# Nanobody variants against the antitoxin StbD

Target, StbD: MANSFTARRQASLDQAERTGRANYHVAVSSRRTSSGTVPTLKVTRLSDERVIYPFQGHADMPFFENAQAAEDYAQAYGLQLVDGDIAVPE

Starting nanobody, numbered sequentially rather than by an antibody scheme: QVQLQESGGGLVQPGGSLRLSCAASGFTSRHLVMNWVRQAPGEGREWVSSILLDSGKTYYADSVKGRFTIARDNVKNTLYLLMDSLKSDDTAVYYCARPFISRYSGRGWFDSWGQGTQVTVSS

Predicted structure:
Amino acid sequence: MANSFTARRQASLDQAERTGRANYHVAVSSRRTSSGTVPTLKVTRLSDERVIYPFQGHADMPFFENAQAAEDYAQAYGLQLVDGDIAVPE
Amino acid sequence: QVQLQESGGGLVQPGGSLRLSCAASGFTSRHLVMNWVRQAPGEGREWVSSILLDSGKTYYADSVKGRFTIARDNVKNTLYLLMDSLKSDDTAVYYCARPFISRYSGRGWFDSWGQGTQVTVSS
């Protein structure tokens, strides 16, 4: 009883968060360089086609050992940017 | 809003060890990537280490790999940087931070950086 009630509350919160994220496109890739693998990332808000990332003055992302590590980082960072924009839109 | 407070810095001899702490008011889904970065006097910011809070995966700059360990505690509100085999080149102010995430720099930027903690490695 208590677990199902809590699970429904969590599912409702997850739905609201996912609905907000649906307004964004997170494009992730990587490229190999002599210094390591560099993630690439573009985050676009679809409702007005605003590019949330990259932007002038953004932090550089680190170099990684392989494409999977780079893309994992970029995906997590992209979702962080999305959630930040949902909370305080540009 | 999340507030970040670094601590644990100090003066150590080469070869010494320190544990830096980053206390947060709370991590949320907007803190999926957390970093340690450092800045030596007169130099730019240098990335040191990252942790993906969701998966627990960790990453390190080549200059610190094998010597530094990023970790978080079991309660998810504190991030650590364990530093071993310290060298003079590690002297810097260390910050825990979320990467810059918005072209807006107003009040939202307090989530990007704490106030830092000084690490000095000298013989």

All structures and outcomes described here are computed predictions, not measurements, and real binding may differ.

1. What happens when the starting binder receives Arg30→Ser in CDR1 and Phe100→Gly in CDR3? The pair is predicted to be strongly beneficial. Ser30 gives up the arginine's packing against target Asp83. Gly100 loses the ring's contact with target Phe55 but keeps the backbone hydrogen bond to target Tyr77, and binder Arg103 also loses some contacts. These losses do not explain the gain, though smaller residues may let the loops settle more easily. Both mutations are carried forward in the best design so far.

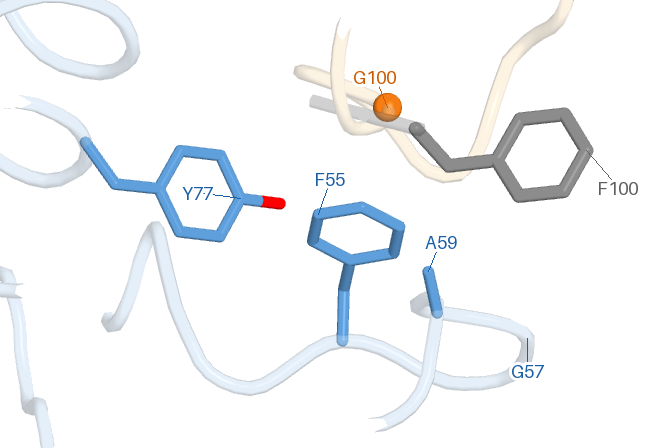
Phe100→Gly, with the old side chain in gray, the new residue in orange, and target Phe55, Gly57, Ala59 and Tyr77 in blue. Only one of the repeated predictions is pictured each time, with dashes for its possible hydrogen bonds; some don't hold up in repeat predictions, and the text doesn't count them.

2. How does the best design so far respond to Leu32→Tyr and Val33→Ile in CDR1? The combination is predicted to be strongly deleterious. Ile33 keeps the valine's contacts with target Tyr73, Ala76, Tyr77 and Gln80. Tyr32 still lies against Gln80 but loses the leucine's backbone hydrogen bond to it and its packing with target Leu79, while binder Ile101 leaves target Leu81. Position 32 seems the likelier cause, although the mutations are not separated.

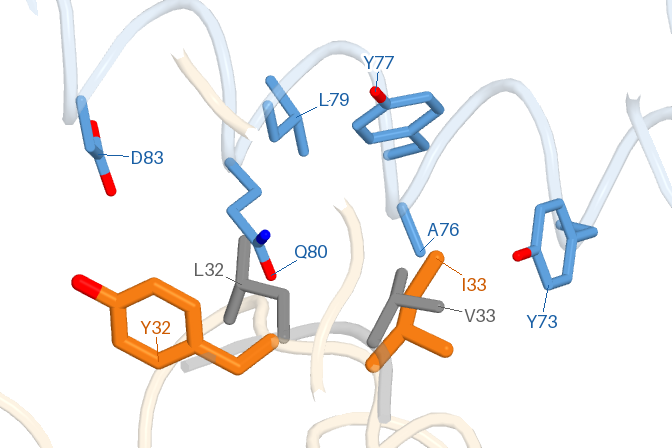
Val33→Ile and Leu32→Tyr beside target Tyr73, Ala76, Tyr77, Leu79 and Gln80.

3. What follows from Arg98→Gly with Ser102→Arg, both in CDR3? A strongly deleterious effect is predicted. Gly98 loses the packing against target Gln80, and binder Gly100 no longer hydrogen-bonds to target Tyr77. Arg102 offers little in return: the serine only grazes target Phe55 and Glu90, and the arginine only grazes Phe55, Leu81, Gly84 and Val88. An extra glycine may also loosen the loop.

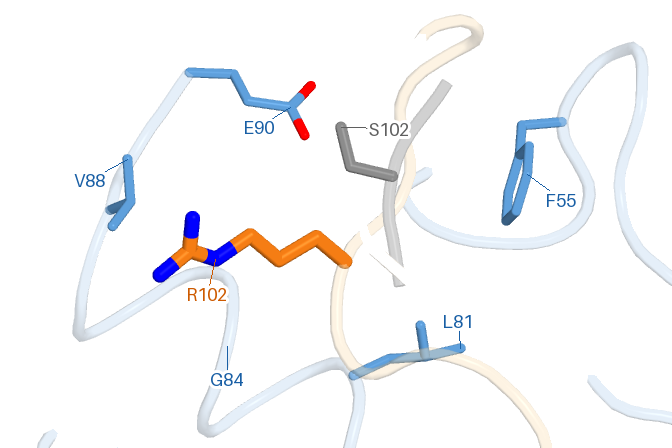
Ser102→Arg near target Phe55, Leu81, Gly84, Val88 and Glu90.

4. How does Leu32→Tyr fare alongside Tyr59→Leu in CDR2? Together they are predicted to be strongly deleterious. Tyr32 keeps the leucine's contacts and adds packing and a hydrogen bond with target Asp83. Leu59 holds on to target Phe64 and Ala69 and also reaches Tyr73. The visible cost is that binder Arg98 leaves target Gln80, which hardly explains so large a drop. Added contacts do not guarantee a better design.

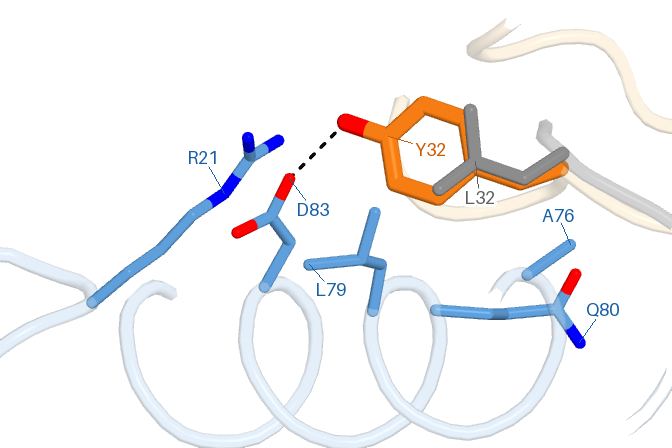
Leu32→Tyr with target Arg21, Ala76, Leu79, Gln80 and Asp83.

5. What if Leu32→Tyr is paired with Ile101→Tyr in CDR3? This pair is predicted to be deleterious. Tyr32 keeps the leucine's contacts and gains others, including hydrogen bonds to target Arg21 and Asp83. However, Ile101 rests against target Gln80, Leu81 and Gly84, whereas Tyr101 merely brushes Phe55 and Leu81, and binder Arg98 again leaves Gln80. The ring may fit this helical surface less well than a compact aliphatic group.

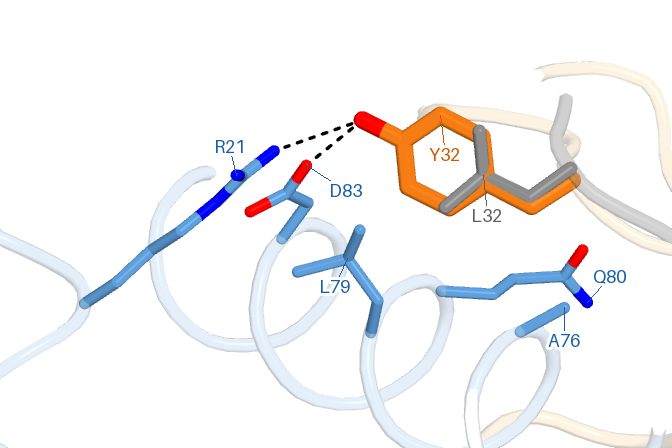
Leu32→Tyr among target Arg21, Ala76, Leu79, Gln80 and Asp83.

6. What do Pro99→Met and Ile101→His do in CDR3? They are predicted to be strongly deleterious. Met99 keeps the proline's contact with target Tyr77, reaches Ala59 and makes a backbone hydrogen bond to Gln80. His101 retains target Gly84 but loses the isoleucine's packing with Gln80 and Leu81. The cost could come from that lost packing, from giving up proline's rigidity, or from both.

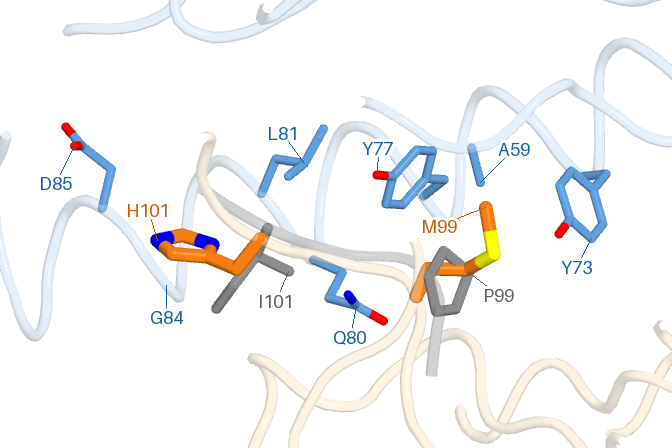
Pro99→Met and Ile101→His with target Ala59, Tyr77, Gln80, Leu81 and Gly84.

7. What is the effect of Leu32→Phe and Asn35→Tyr in CDR1? It is predicted to be strongly deleterious. In the best design so far, Leu32 lies against target Leu79 and Gln80, and Asn35 hydrogen-bonds to target Tyr73. The mutant cannot be placed reliably on the target, so its contacts are unknown. Crowding of the helix by the larger rings is only a guess.

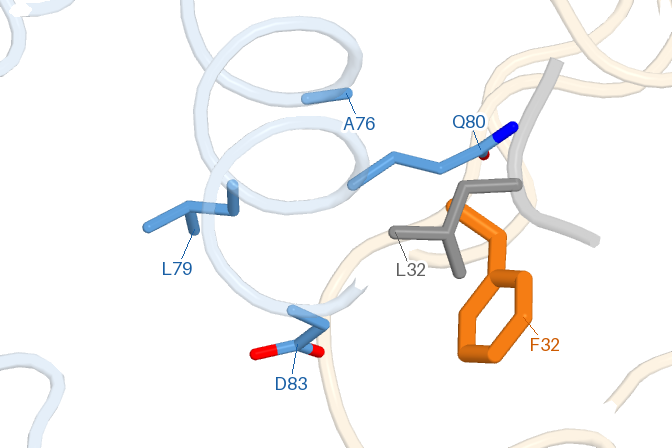
Leu32→Phe with target Ala76, Leu79, Gln80 and Asp83.

8. How does CDR3 take Arg98→Glu with Gly100→Pro? The change is predicted to be deleterious. Glu98 replaces packing against target Gln80 with a hydrogen bond, and Pro100 keeps the backbone bond to target Tyr77 while adding contact with Ala59. These contacts do not account for the decline. The reversed charge or proline's restricted backbone may be responsible.

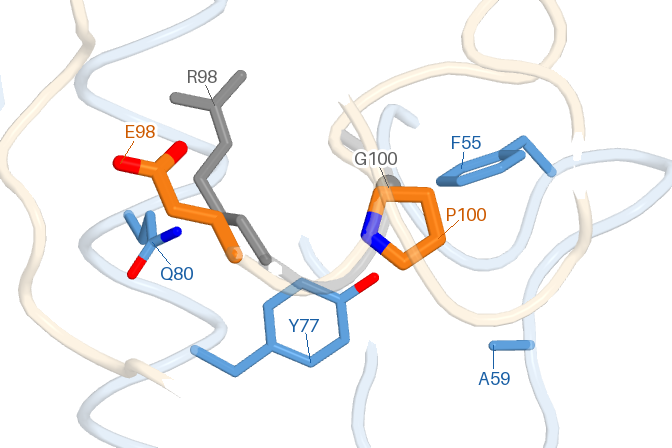
Gly100→Pro and Arg98→Glu near target Phe55, Ala59, Tyr77 and Gln80.

9. What comes of Lys57→Tyr and Tyr59→Met in CDR2? The prediction is strongly deleterious. Before the change, Lys57 forms a salt bridge with target Asp72, and Tyr59 rests on target Phe64 and Ala69. No trustworthy arrangement emerges for the mutant complex. Tyrosine cannot supply lysine's positive charge and methionine lacks a flat ring, so either mutation could plausibly weaken this patch.

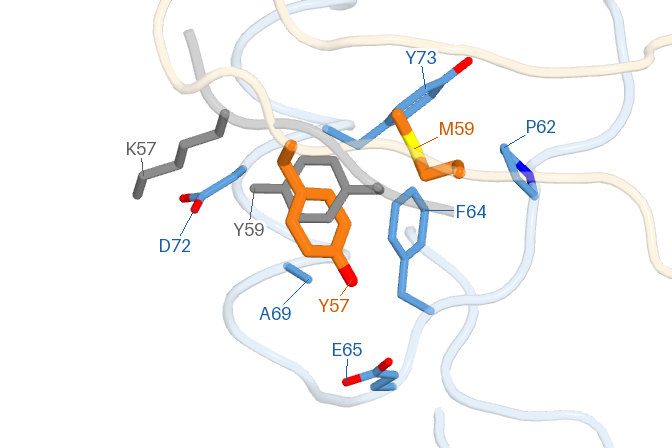
Tyr59→Met and Lys57→Tyr with target Phe64, Ala69, Asp72 and Tyr73.

10. What happens with His31→Ile and Val33→Ile in CDR1? The pair is predicted to be beneficial. Position 31 only skims target Gln80 before and after. Ile33 keeps the valine's packing with target Tyr73, Ala76 and Tyr77 and its backbone bond to Gln80, while binder Ser30 gains a hydrogen bond to target Asp83. Isoleucine's extra carbon may fill the hydrophobic patch at position 33 better, though neither mutation is tested alone. Both are carried forward.

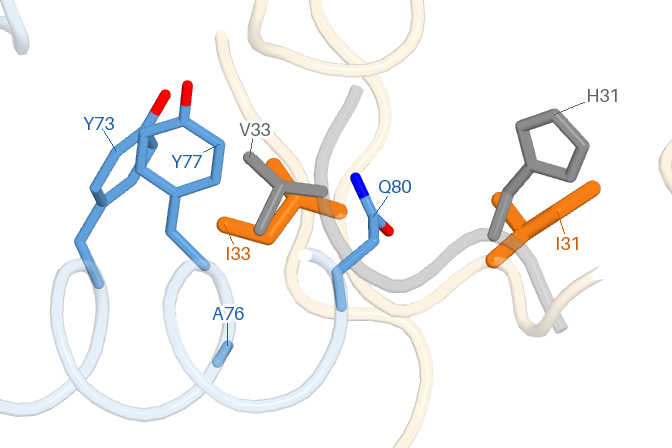
Val33→Ile and His31→Ile beside target Tyr73, Ala76, Tyr77 and Gln80.

11. How does the best design so far respond to Leu32→Pro in CDR1 and Tyr104→Arg in CDR3? These mutations are predicted to be strongly deleterious. Pro32 touches target Ala76 and Gln80 but loses Leu79. Binder residues 32 and 33 both lose their backbone bonds to Gln80, and binder Ser30 lets go of target Asp83. Arg104 gains packing and a hydrogen bond with target Val88, where the tyrosine has no lasting partner. Proline, which lacks a backbone NH, probably disturbs the way CDR1 meets the helix.

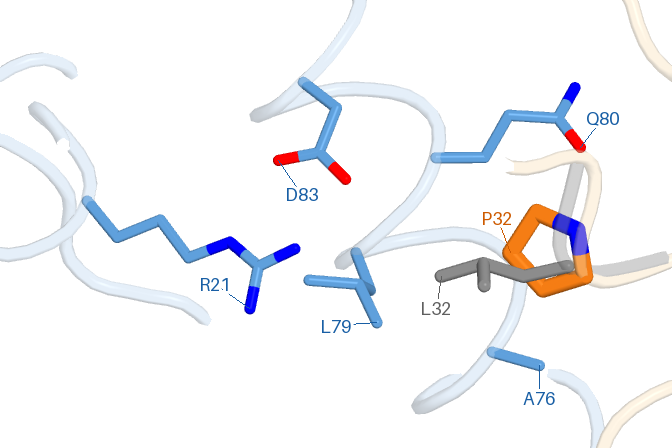
Leu32→Pro with target Arg21, Ala76, Leu79, Gln80 and Asp83.

12. What results from Leu52→Met in CDR2 and Arg107→Tyr in CDR3? A strongly deleterious outcome is predicted. Leu52 sits against target Asp72, Tyr73 and Ala76, and methionine loses Ala76. Tyr107 picks up target Gly57, whereas the arginine has no consistent contact. Branched leucine may match the helix better, but such modest contact changes explain the large effect only in part.

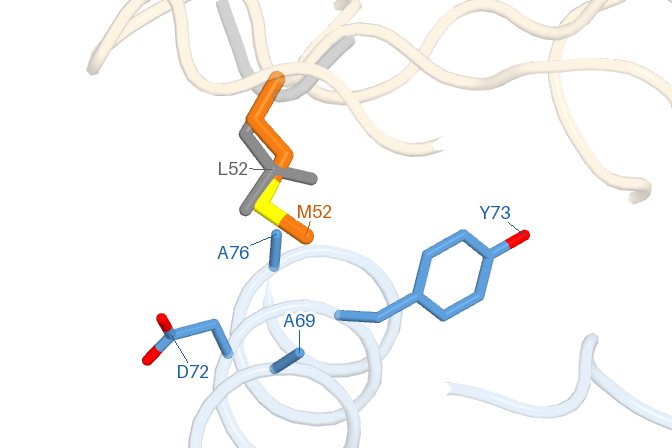
Leu52→Met beside target Ala69, Asp72, Tyr73 and Ala76.

13. What about Leu52→Phe together with Gly106→Glu in CDR3? This is predicted to be strongly deleterious. The design replaces the leucine that meets target Asp72, Tyr73 and Ala76, along with a glycine that has no stable target contact. The resulting complex is too uncertain to interpret. Phenylalanine may be the wrong shape for the site, or glutamate may alter the conformation of CDR3.

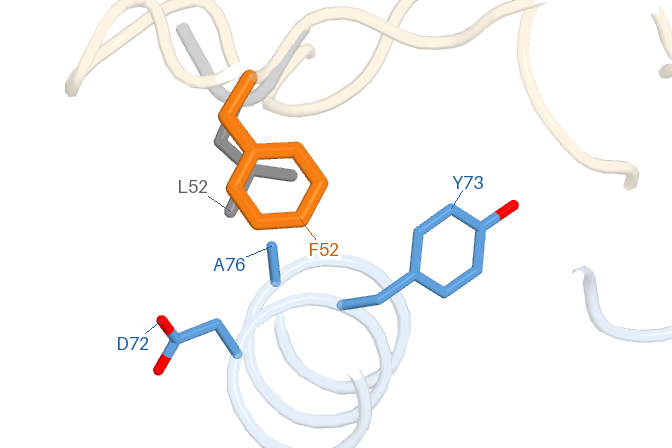
Leu52→Phe with target Asp72, Tyr73 and Ala76.

14. How do Ser30→Gln and Ile31→Tyr in CDR1 affect the design? They are predicted to be strongly deleterious. Gln30 lies against target Asp83 and Gly84 but lacks serine's hydrogen bond to Asp83. Tyr31, like the isoleucine, makes only glancing contact with target Gln80. Taken with design 1, this suggests that a short polar side chain suits position 30, although a cost from Tyr31 cannot be excluded.

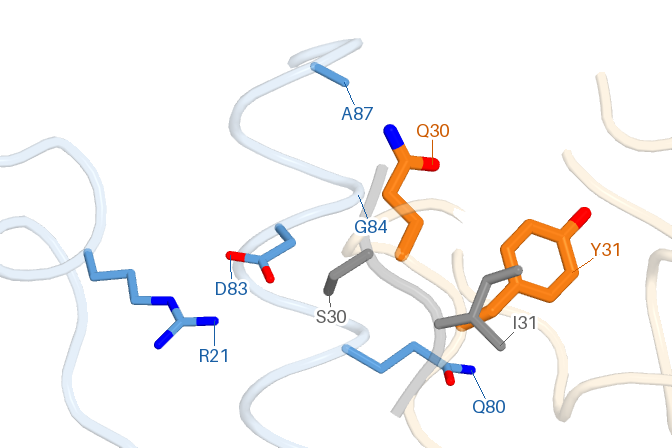
Ser30→Gln and Ile31→Tyr near target Gln80, Asp83, Gly84 and Ala87.

15. What do Arg98→Asn and Trp109→Tyr do in CDR3? The combination is predicted to be beneficial. Asn98 hydrogen-bonds to target Gln80 where arginine only leans on it, and Tyr109 settles against target Gly57 and Ala59 where tryptophan has no regular contact. Hydrogen bonds involving backbone atoms also appear from binder Pro99, Gly100 and Arg103 to target Tyr77, Gln80 and Val51, respectively. The loop as a whole seems better seated; Glu98 also bonds to Gln80 in design 8, so that bond is no guarantee of a gain. Both mutations are carried forward.

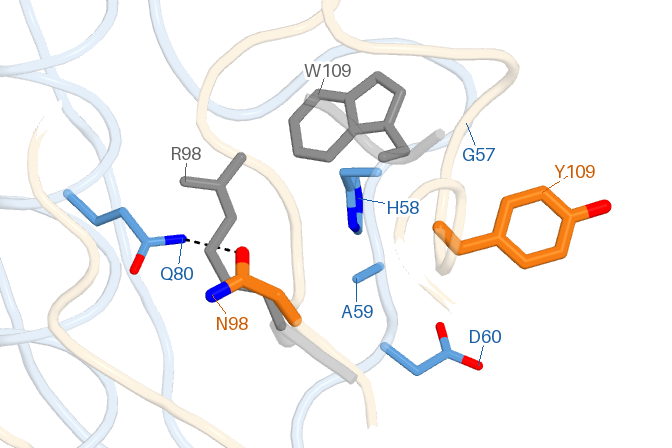
Trp109→Tyr and Arg98→Asn, with the old binder laid onto the new pose, near target Gly57, His58, Ala59 and Gln80.

16. What follows when Asn98→Arg is combined with Arg103→Gly in CDR3? The pair is predicted to be strongly deleterious. Although close to the like charge of target Arg50, binder Arg103 forms a salt bridge with target Glu90, lies against Phe55 and hydrogen-bonds to the backbone of Val51 and Ile52. Glycine only brushes target Phe55 and Gln56. Arg98 returns to simple packing with target Gln80, and binder Asn35 and Tyr59 lose their bonds to target Tyr73 and Asp72. Removing Arg103 probably matters, but its share is not isolated.

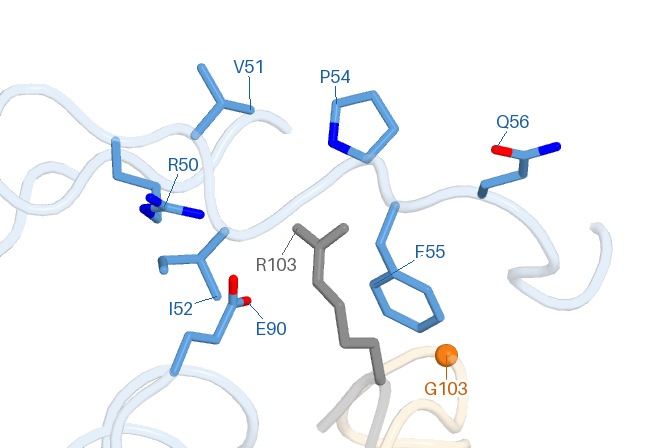
Arg103→Gly with target Arg50, Val51, Ile52, Phe55 and Glu90.

17. How does the design fare with Tyr59→Phe and Arg103→Gln? The effect is predicted to be deleterious. Phe59 still covers target Phe64 and Ala69 but has no hydroxyl to bond with Asp72. Gln103 keeps target Phe55 and hydrogen-bonds to Glu90, but loses the salt bridge and the bonds to the Val51 and Ile52 backbone. With much of the packing preserved, the lost polar interactions are the likely cost.

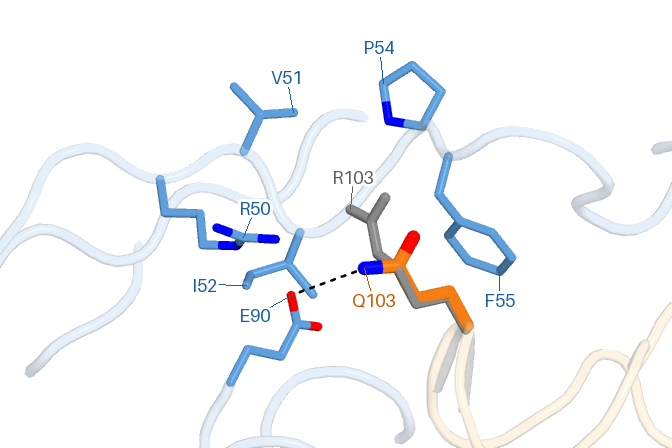
Arg103→Gln among target Arg50, Val51, Ile52, Phe55 and Glu90.

18. What is the effect of Ile33→Val in CDR1 with Gly108→Asn in CDR3? It is predicted to be deleterious. Val33 touches the same target residues as isoleucine, but binder Ser30 loses its packing and hydrogen bond with target Asp83. Asn108 loses the glycine's faint contact with target Gly57. This mirrors design 10 and suggests that Ile33 helps position CDR1, though replacing Gly108 may contribute.

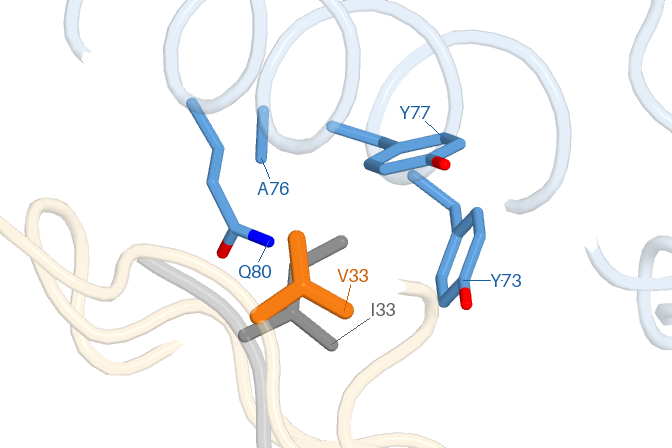
Ile33→Val beside target Tyr73, Ala76, Tyr77 and Gln80.

19. What happens when Leu32→Tyr accompanies Gly100→Pro? Together they are predicted to be strongly deleterious. Tyr32 gains hydrogen bonds to target Arg21 and Asp83 but loses Ala76, and binder Ser30 loses its own bond to Asp83. The backbone bond from position 100 shifts from target Gln80 to Tyr77, that from binder Pro99 shifts the opposite way, and binder Tyr109 leaves target Gly57. Both loops may be nudged out of their preferred fit.

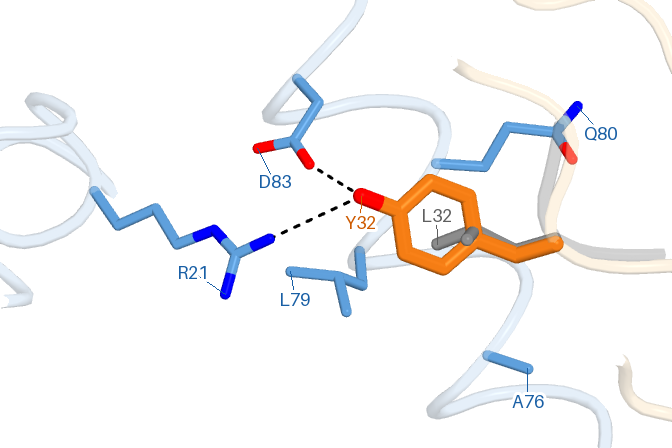
Leu32→Tyr near target Arg21, Ala76, Leu79, Gln80 and Asp83.

The best design overall is design 15. It carries Arg30→Ser, His31→Ile, Val33→Ile, Arg98→Asn, Phe100→Gly and Trp109→Tyr, which together are predicted to be strongly beneficial relative to the start, and its interface is modelled with confidence.

Its sequence: QVQLQESGGGLVQPGGSLRLSCAASGFTSSILIMNWVRQAPGEGREWVSSILLDSGKTYYADSVKGRFTIARDNVKNTLYLLMDSLKSDDTAVYYCANPGISRYSGRGYFDSWGQGTQVTVSS

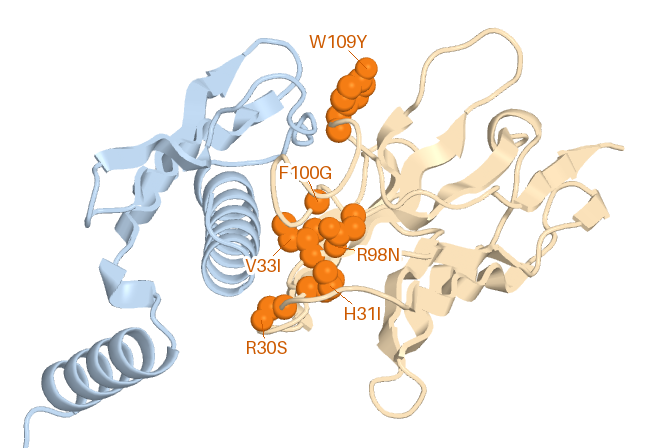
The whole final complex, with the target in pale blue, the binder in pale orange and the side chains that differ from the start as orange spheres.

What, then, does StbD want from a binder? Because the mutations come in pairs, preferences at single positions are inferences. The predictions favor a close fit along the target's helical surface from Asp72 to Gly84. On the binder, that means branched aliphatic side chains at Leu32, Ile33, Leu52 and Ile101, with short polar ones at Ser30, Asn35 and Asn98 to hydrogen-bond with target Asp83, Tyr73 and Gln80, respectively. Gln80 is central, since it also bonds to the backbone of binder Leu32, Ile33 and Gly100. In CDR3, Pro99 followed by Gly100 is the favored arrangement.

Around that core, the predictions favor a positive charge at binder Lys57 for target Asp72, and both the ring and the hydroxyl of binder Tyr59 for target Phe64, Ala69 and Asp72. They also favor the long, charged binder Arg103, which spans target Phe55, Glu90 and the strand backbone at Val51 and Ile52, and binder Tyr109 against target Gly57 and Ala59.

The predictions disfavor designs with aromatic residues or proline at binder position 32, methionine or phenylalanine at 52, proline at 100, rings at 101, or shorter uncharged residues at 103. As the Tyr32 designs show, new hydrogen bonds can accompany a worse prediction, so an added contact has to be weighed against what shifts around it.